Scientist: Which surface of the target does this antibody Fv cover? The target is an integration host factor-like helix-two turn-helix domain-containing protein from Micrococcaceae.

Target sequence: MALRPLTDDERAAAREKATRARTARADVKKGLRERRMTVAQILERADQEEAVSRLKVSDLLESTPGIGKVRSAAIMEEIGIARTRRLRGLGVHQRKALIEYLDR

Starting Fv: VH: QVQLQESGPGLVKPSQTLSLTCSFSGFPAFSNMPGFGWIRQPSGKGLEWLAHINYKDEKYYNPSLKSRLTISKDTSKNQVSLKITSVTAADTAVYFCAHLRVGNYDFDYWGQGTLVTVSS VL: DIQMTQSTSSLSASVGDRVTITCRASQSIYIQLNWYQQKPGKAVKLLIYYADNLQSGVPSRFSGSGSGTDYTLTISSLQQEDFATYFCQQGYSLPLTFGQGTKLEIK

Predicted starting complex, target first:
């Protein structure tokens, strides 16, 4: 007997956790779009919150005013960040370059 | 397409100053702030980083040659230059310019290289 | 200064072989390791950046791995055009330094 069904409580908890993660990521994206948060602040928050740490770098860039998909890809290419990279996977030089490029 | 082309004197006498120029083109519009480096390779030997200039115009030099090197960038001419003073036979090498990505400190595009021979 | 060592200077293999080239750093470089290919008379090409990321336009038979001080470049099925010298380079601290190179000779 390798499997058991999830309980109704377990399914509800999983849905709530997923909703909180999506809300956290939406919150930082909105903060950046509205210029209420800087990239440096979001990266610090990512160090403390797993949901934020799993945000794609491309999604963050595309939330920056004036940066669409084409410019996001170009910025990532210039800095040397792989297209699938998430915030938690950024190296020390990549973090520095993103902050310096975007928080100006 | 991204292109880099080195230009140098070919032959330089000992004690003189070696001047190198790299012409670059084909970078995407976002590359208003490109970074560049110079790397050399003596015949049959490994690669040696010499200098780079980053997108903020900060300049970095290999300590082994430090006071002999000057790097500069002129974005209006799409050029990066390197000068090496007081050359000796040890400076005989193929010299490459290359585009630098500051997030990795990698060189994703290189020129073909230009041979410089230091000889009497 | 961080010294990069490629213990094998020359390596022979046949087309279709799986080839592994190693690179060791004198101290931890936190996956900030890049791999390059150099062919005679050609511009140097970046193959792998940040230890395991394939550069655009590089065939998928190339891959990188490693952590800490020990890194590898792997060619899963060697092709005739892969005859070249391969260099590792650390991007963690200045001065930027390269390994001595591994010349891959195809029989």

Colleague: It covers a helix bearing Glu77, Glu78 and Ile79, the following loop with Gly80 and Arg85, and another helix bearing His93, Gln94 and Glu100. Binder residues carry H: or L: for the heavy or light chain, target residues have no prefix, and numbering is sequential along each chain. All structures and binding changes here are computed predictions, not laboratory measurements.

Scientist: What does H:F30Y + L:Y50A do, in CDR-H1 and CDR-L2?

Colleague: It is predicted to diminish binding. In the starting design, our baseline, H:Phe30 rests against Ala74, Ile75 and Glu78, while L:Tyr50 lies on Gly91 and Gln94 and hydrogen-bonds to the Gly91 backbone. The variant cannot be placed reliably. Alanine lacks the ring and hydroxyl those light-chain contacts use, but either mutation could be responsible.

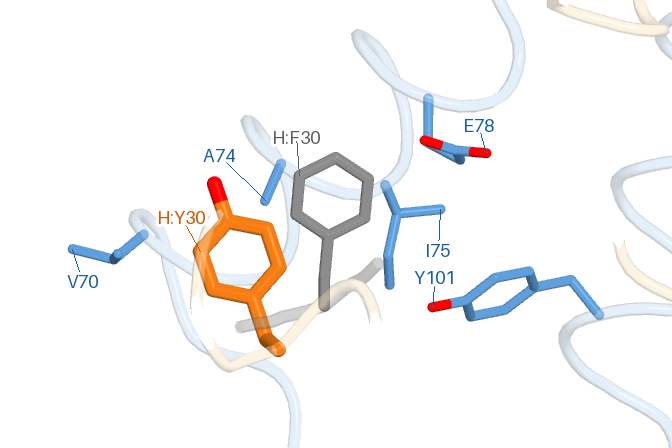
H:F30Y is overlaid on the baseline pose, with the old side chain gray, the new one orange and target residues, including Ala74, Ile75 and Glu78, blue. Here and below, any dashes link polar atoms that lie close in one sampled model; only those that persist from model to model count as bonds in the text.

Scientist: And H:V102L, in CDR-H3?

Colleague: That is a poorer predicted binder. H:Val102 only grazes Glu78, Ile79, His93 and Ala97, and with leucine the pose becomes uncertain. Light contact may not mean there is room for a longer side chain.

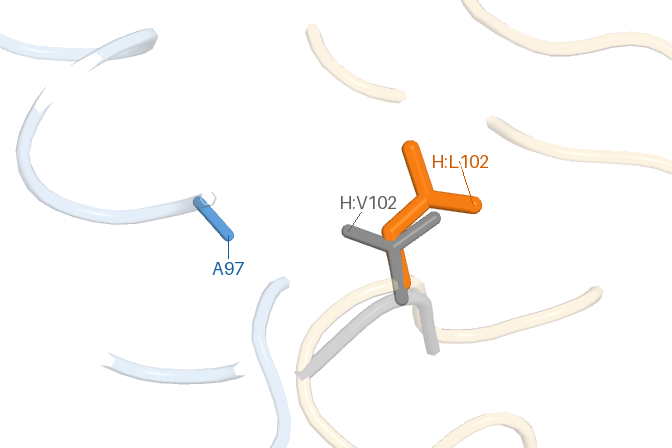
H:V102L is shown beside target Ala97.

Scientist: What about H:N104T, in the same loop?

Colleague: Predicted binding diminishes. H:Asn104 sits against Gly80 and hydrogen-bonds to its backbone and to Gln94. Threonine gives no dependable pose, perhaps because its branch close to the backbone fits this spot badly.

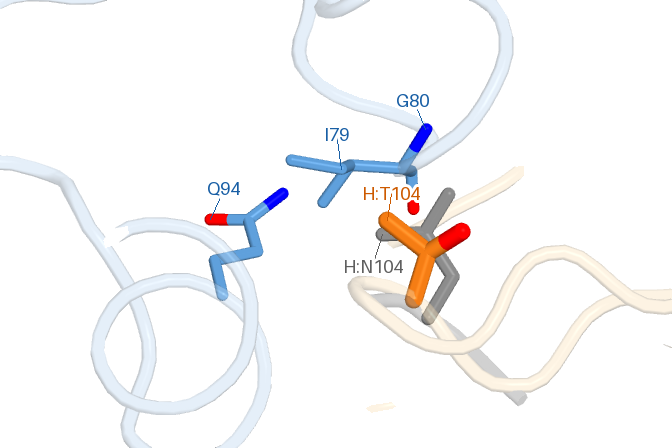
H:N104T is overlaid on the baseline pose near target Ile79, Gly80 and Gln94.

Scientist: How does H:G103L + H:N104Y fare?

Colleague: It is a poorer predicted binder, so the start remains the baseline. H:Gly103 forms a backbone-to-backbone hydrogen bond with Ile79, next to the asparagine's bonds. The variant has no trustworthy placement. Two bulky side chains may prevent that close approach, though their effects cannot be separated.

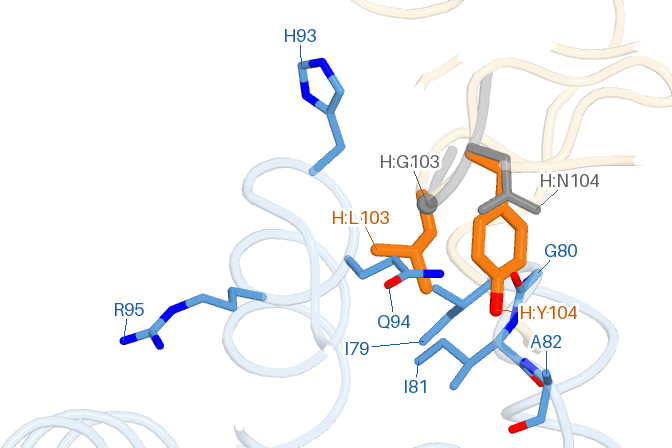
H:G103L + H:N104Y is overlaid on the baseline pose near target Ile79, Gly80, His93 and Gln94.

Scientist: What happens with H:N32R, in CDR-H1?

Colleague: It is predicted to boost binding and becomes the baseline. H:Asn32 has no consistent contact, whereas H:Arg32 lies against Tyr101, hydrogen-bonds to that residue's backbone, and uses its own backbone to bond with Glu78. Bridging the two helices seems to outweigh bringing a positive charge near the target's Arg71 and Arg104.

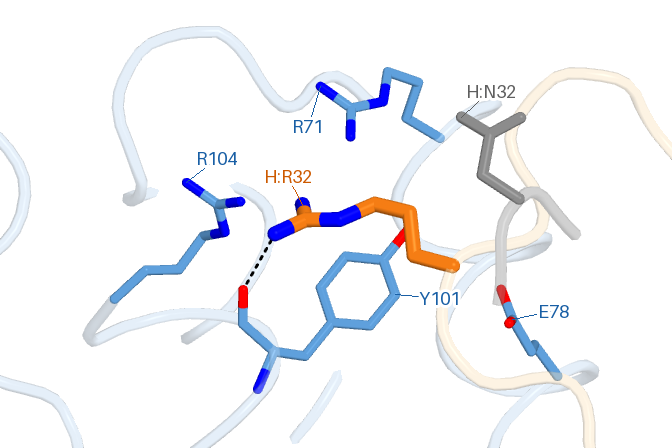
H:N32R appears with target Arg71, Glu78, Tyr101 and Arg104, the old binder overlaid on the new pose.

Scientist: And H:G103P?

Colleague: Predicted binding diminishes sharply, and the model cannot settle on a pose. Proline has no backbone NH and restricts the loop's shape, either of which could disrupt the glycine's pairing with Ile79.

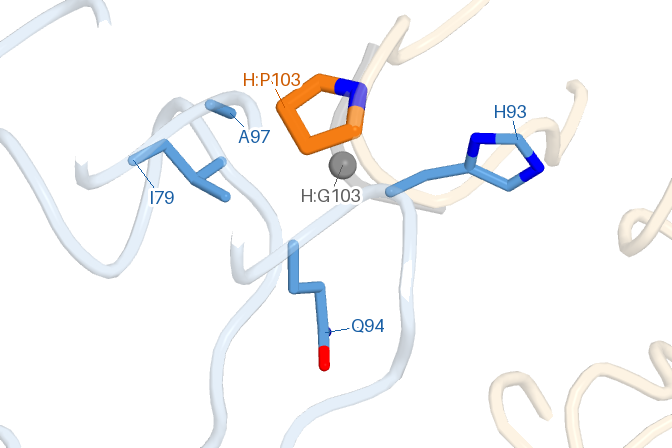
H:G103P is shown with target Ile79, His93, Gln94 and Ala97.

Scientist: What does L:N53D do, in CDR-L2?

Colleague: It makes a better predicted binder and is carried forward. In the current baseline, L:Asn53 only brushes Ala82 and Arg85. Aspartate settles against Ala82 and forms a salt bridge with Arg85, so a complementary charge at nearly the same size probably explains the gain. Elsewhere, L:Tyr49 gains contact with Gly80, L:Tyr50 meets Arg85, and L:Gln32 picks up a hydrogen bond to His93.

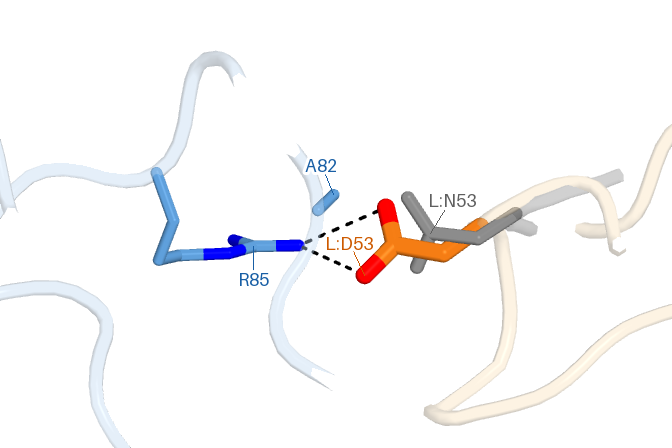
L:N53D is shown with target Ala82 and Arg85.

Scientist: And L:Q32E, in CDR-L1?

Colleague: That is a far poorer predicted binder. Glutamine and glutamate both hydrogen-bond to His93, so the contacts do not explain the drop. One possibility is the cost of partly burying a charge without a strong countercharge.

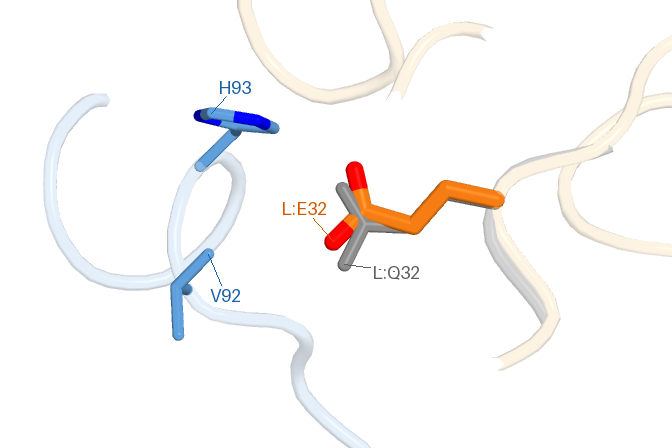
L:Q32E is shown with target Val92 and His93.

Scientist: How about H:N104D?

Colleague: It is predicted to diminish binding greatly, leaving no reliable pose. Aspartate keeps asparagine's shape but replaces its hydrogen-bond donor with a negative charge, which probably sits badly against the Gly80 backbone and Gln94.

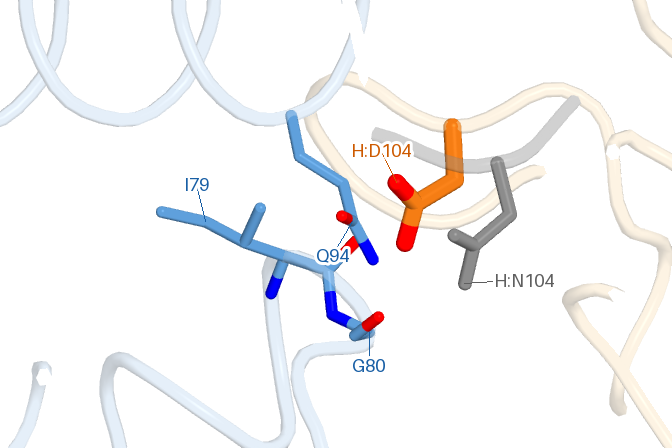
H:N104D is overlaid on the baseline pose near target Ile79, Gly80 and Gln94.

Scientist: And serine there, H:N104S?

Colleague: Predicted binding is about unchanged, and the baseline keeps asparagine. Serine stays against Gly80 and trades the asparagine's hydrogen bonds for a backbone-to-backbone bond with Ile79. L:Tyr49 gains a bond to the Ala82 backbone, while L:Gln32 loses its bond to His93 and L:Tyr50 lets go of Arg85 and the Gly89 backbone. A small, neutral, unbranched residue apparently permits a comparable arrangement.

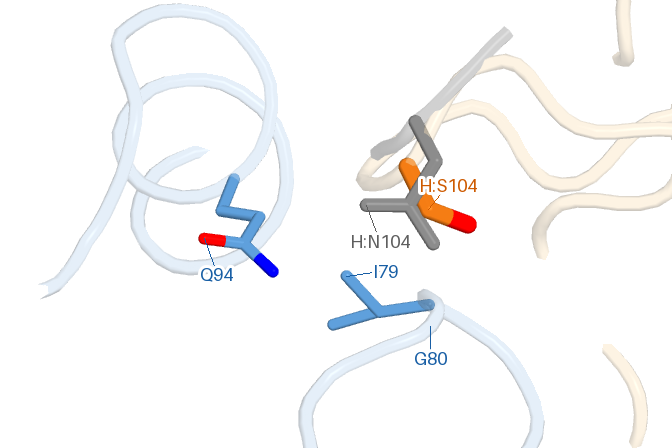
H:N104S is shown with target Ile79, Gly80 and Gln94.

Scientist: What comes of H:K56F, in CDR-H2?

Colleague: A poorer predicted binder. H:Lys56 forms a salt bridge with Glu100, whereas phenylalanine hardly reaches Glu100 or Arg104, and L:Tyr49 loses its contact with Gly80. A nonpolar ring seems to offer little to this charged patch.

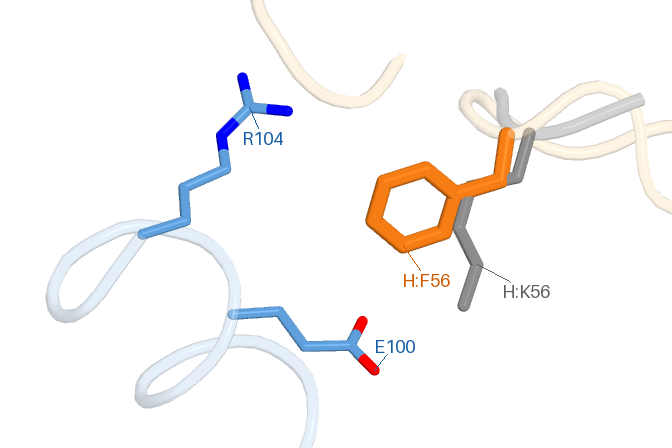
H:K56F is shown with target Glu100 and Arg104.

Scientist: And H:M33W, in CDR-H1?

Colleague: It is predicted to diminish binding. H:Met33 nestles against Ala97 and Tyr101, with its backbone hydrogen-bonded to Glu78. Tryptophan holds no lasting contact, suggesting that its rigid rings cannot fit where flexible methionine does.

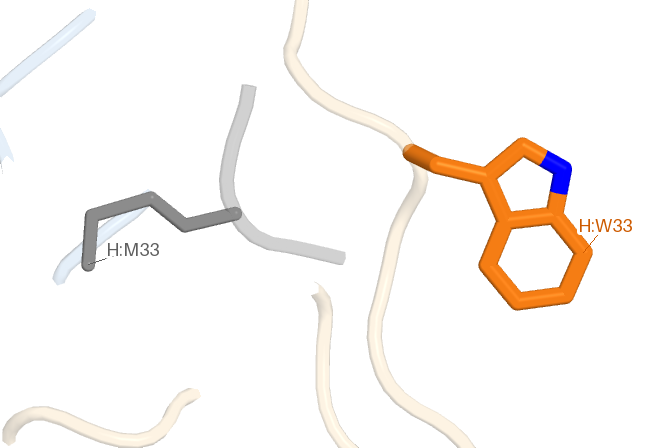
H:M33W is shown with the old binder overlaid on the new pose and no target residue near enough to draw.

Scientist: What about L:I31N + L:Y92L, in CDR-L1 and CDR-L3?

Colleague: The pair is predicted to boost binding and joins the baseline. Neither residue at L:31 engages the target steadily, and L:Leu92 keeps the tyrosine's hydrogen bond to His93, which comes from the binder's backbone. Elsewhere, H:Arg32 is no longer close to Arg104, possibly easing repulsion, but H:Lys56 loses its salt bridge and H:Asn104 no longer presses against Gly80. These contacts do not clearly explain the gain, and neither mutation can take the credit alone.

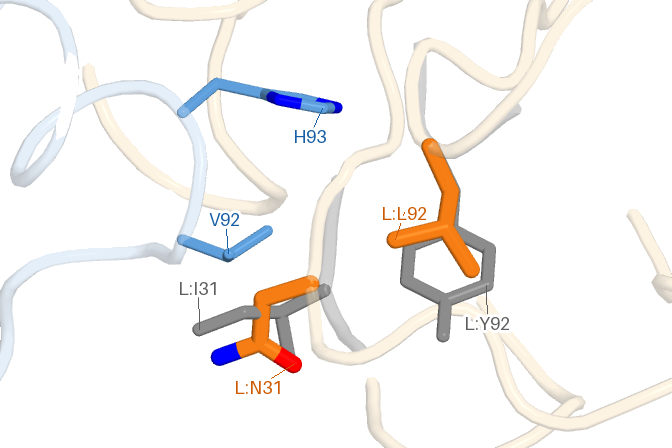
L:I31N + L:Y92L is shown with target Val92 and His93.

Scientist: How does H:R101V + H:N104Y do, in CDR-H3?

Colleague: It is a much poorer predicted binder, with no convincing pose. H:Arg101 hydrogen-bonds to the Glu77 backbone and lies along Ile79 and Gly80, while H:Asn104 bonds to Gly80 and Gln94. Valine may be too short and tyrosine too large, but their shares of the loss are unknown.

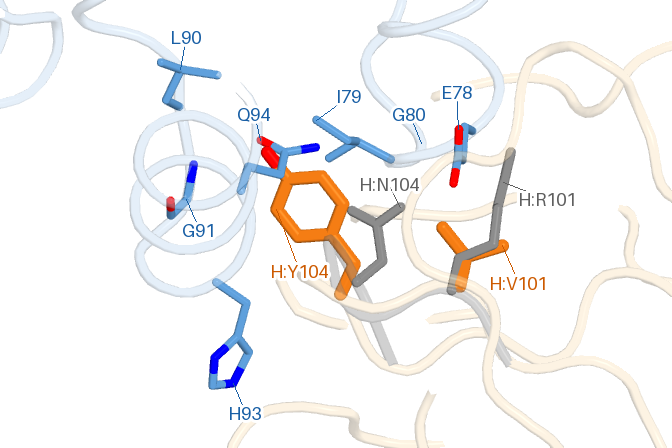
H:R101V + H:N104Y is overlaid on the baseline pose near target Glu78, Ile79, Gly80 and Gln94.

Scientist: And H:G103H?

Colleague: Predicted binding diminishes steeply. In this baseline, the glycine's backbone pairs with those of both Ile79 and Gln94, while the histidine variant's placement is unresolved. Together with the proline result, this suggests a need for glycine's small size or flexibility.

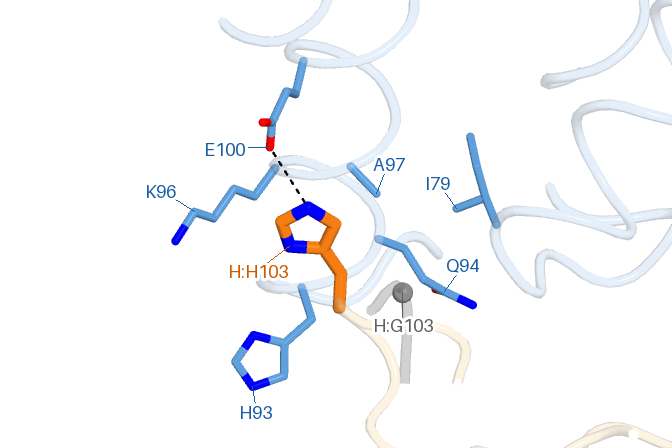
H:G103H is shown with target Ile79, His93, Gln94 and Ala97.

Scientist: What does H:R101W do?

Colleague: It gives a far poorer predicted binder that cannot be positioned with confidence. Tryptophan probably cannot copy arginine, whose slender chain runs past Ile79 and Gly80 and whose polar tip suits the Glu77 backbone.

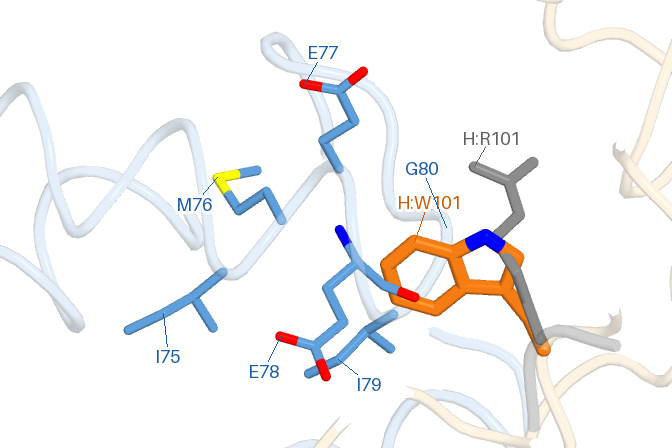
H:R101W is overlaid on the baseline pose near target Glu77, Glu78, Ile79 and Gly80.

Scientist: Which design is best overall?

Colleague: The one carrying H:N32R + L:I31N + L:N53D + L:Y92L. It is a far better predicted binder than the start, with a confidently modelled interface.

Final Fv: VH: QVQLQESGPGLVKPSQTLSLTCSFSGFPAFSRMPGFGWIRQPSGKGLEWLAHINYKDEKYYNPSLKSRLTISKDTSKNQVSLKITSVTAADTAVYFCAHLRVGNYDFDYWGQGTLVTVSS VL: DIQMTQSTSSLSASVGDRVTITCRASQSIYNQLNWYQQKPGKAVKLLIYYADDLQSGVPSRFSGSGSGTDYTLTISSLQQEDFATYFCQQGLSLPLTFGQGTKLEIK

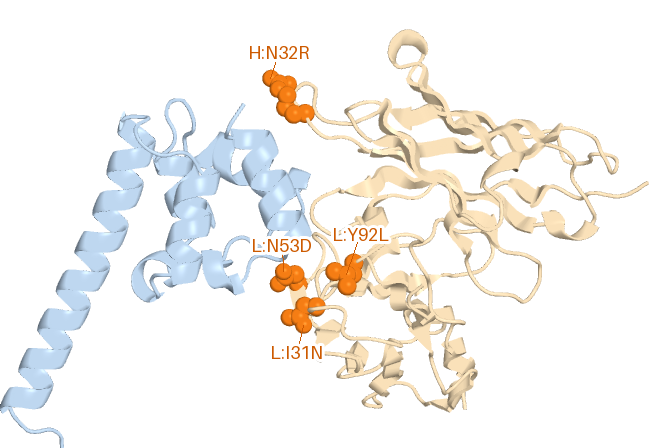
The whole final complex has the target pale blue, the binder pale orange and side chains that differ from the start as orange spheres.

Scientist: So what does this target want from a binder?

Colleague: The predictions favor a CDR-H3 that fits closely against the target backbone from Glu77 to Gly80 and reaches Gln94. That means arginine at H:101, valine over leucine at H:102, glycine at H:103, and asparagine or serine at H:104. On one flank, they favor long, flexible H:Arg32 and H:Met33, with side chains on Tyr101 and backbones bonded to Glu78, and lysine over phenylalanine at H:56. On the other, they favor acidic L:Asp53, which joins L:Asp52 in pairing with Arg85, beside the ring of L:Tyr50. His93 is held partly by CDR-L3 backbone, so L:92 need not be aromatic.

They argue against added bulk or proline in the middle of CDR-H3, threonine or aspartate at H:104, and tryptophan at H:33 or H:101. Negative charge also needs careful placement: turning an amide into an acid is predicted to boost binding opposite Arg85, but to diminish it sharply at L:32 and H:104.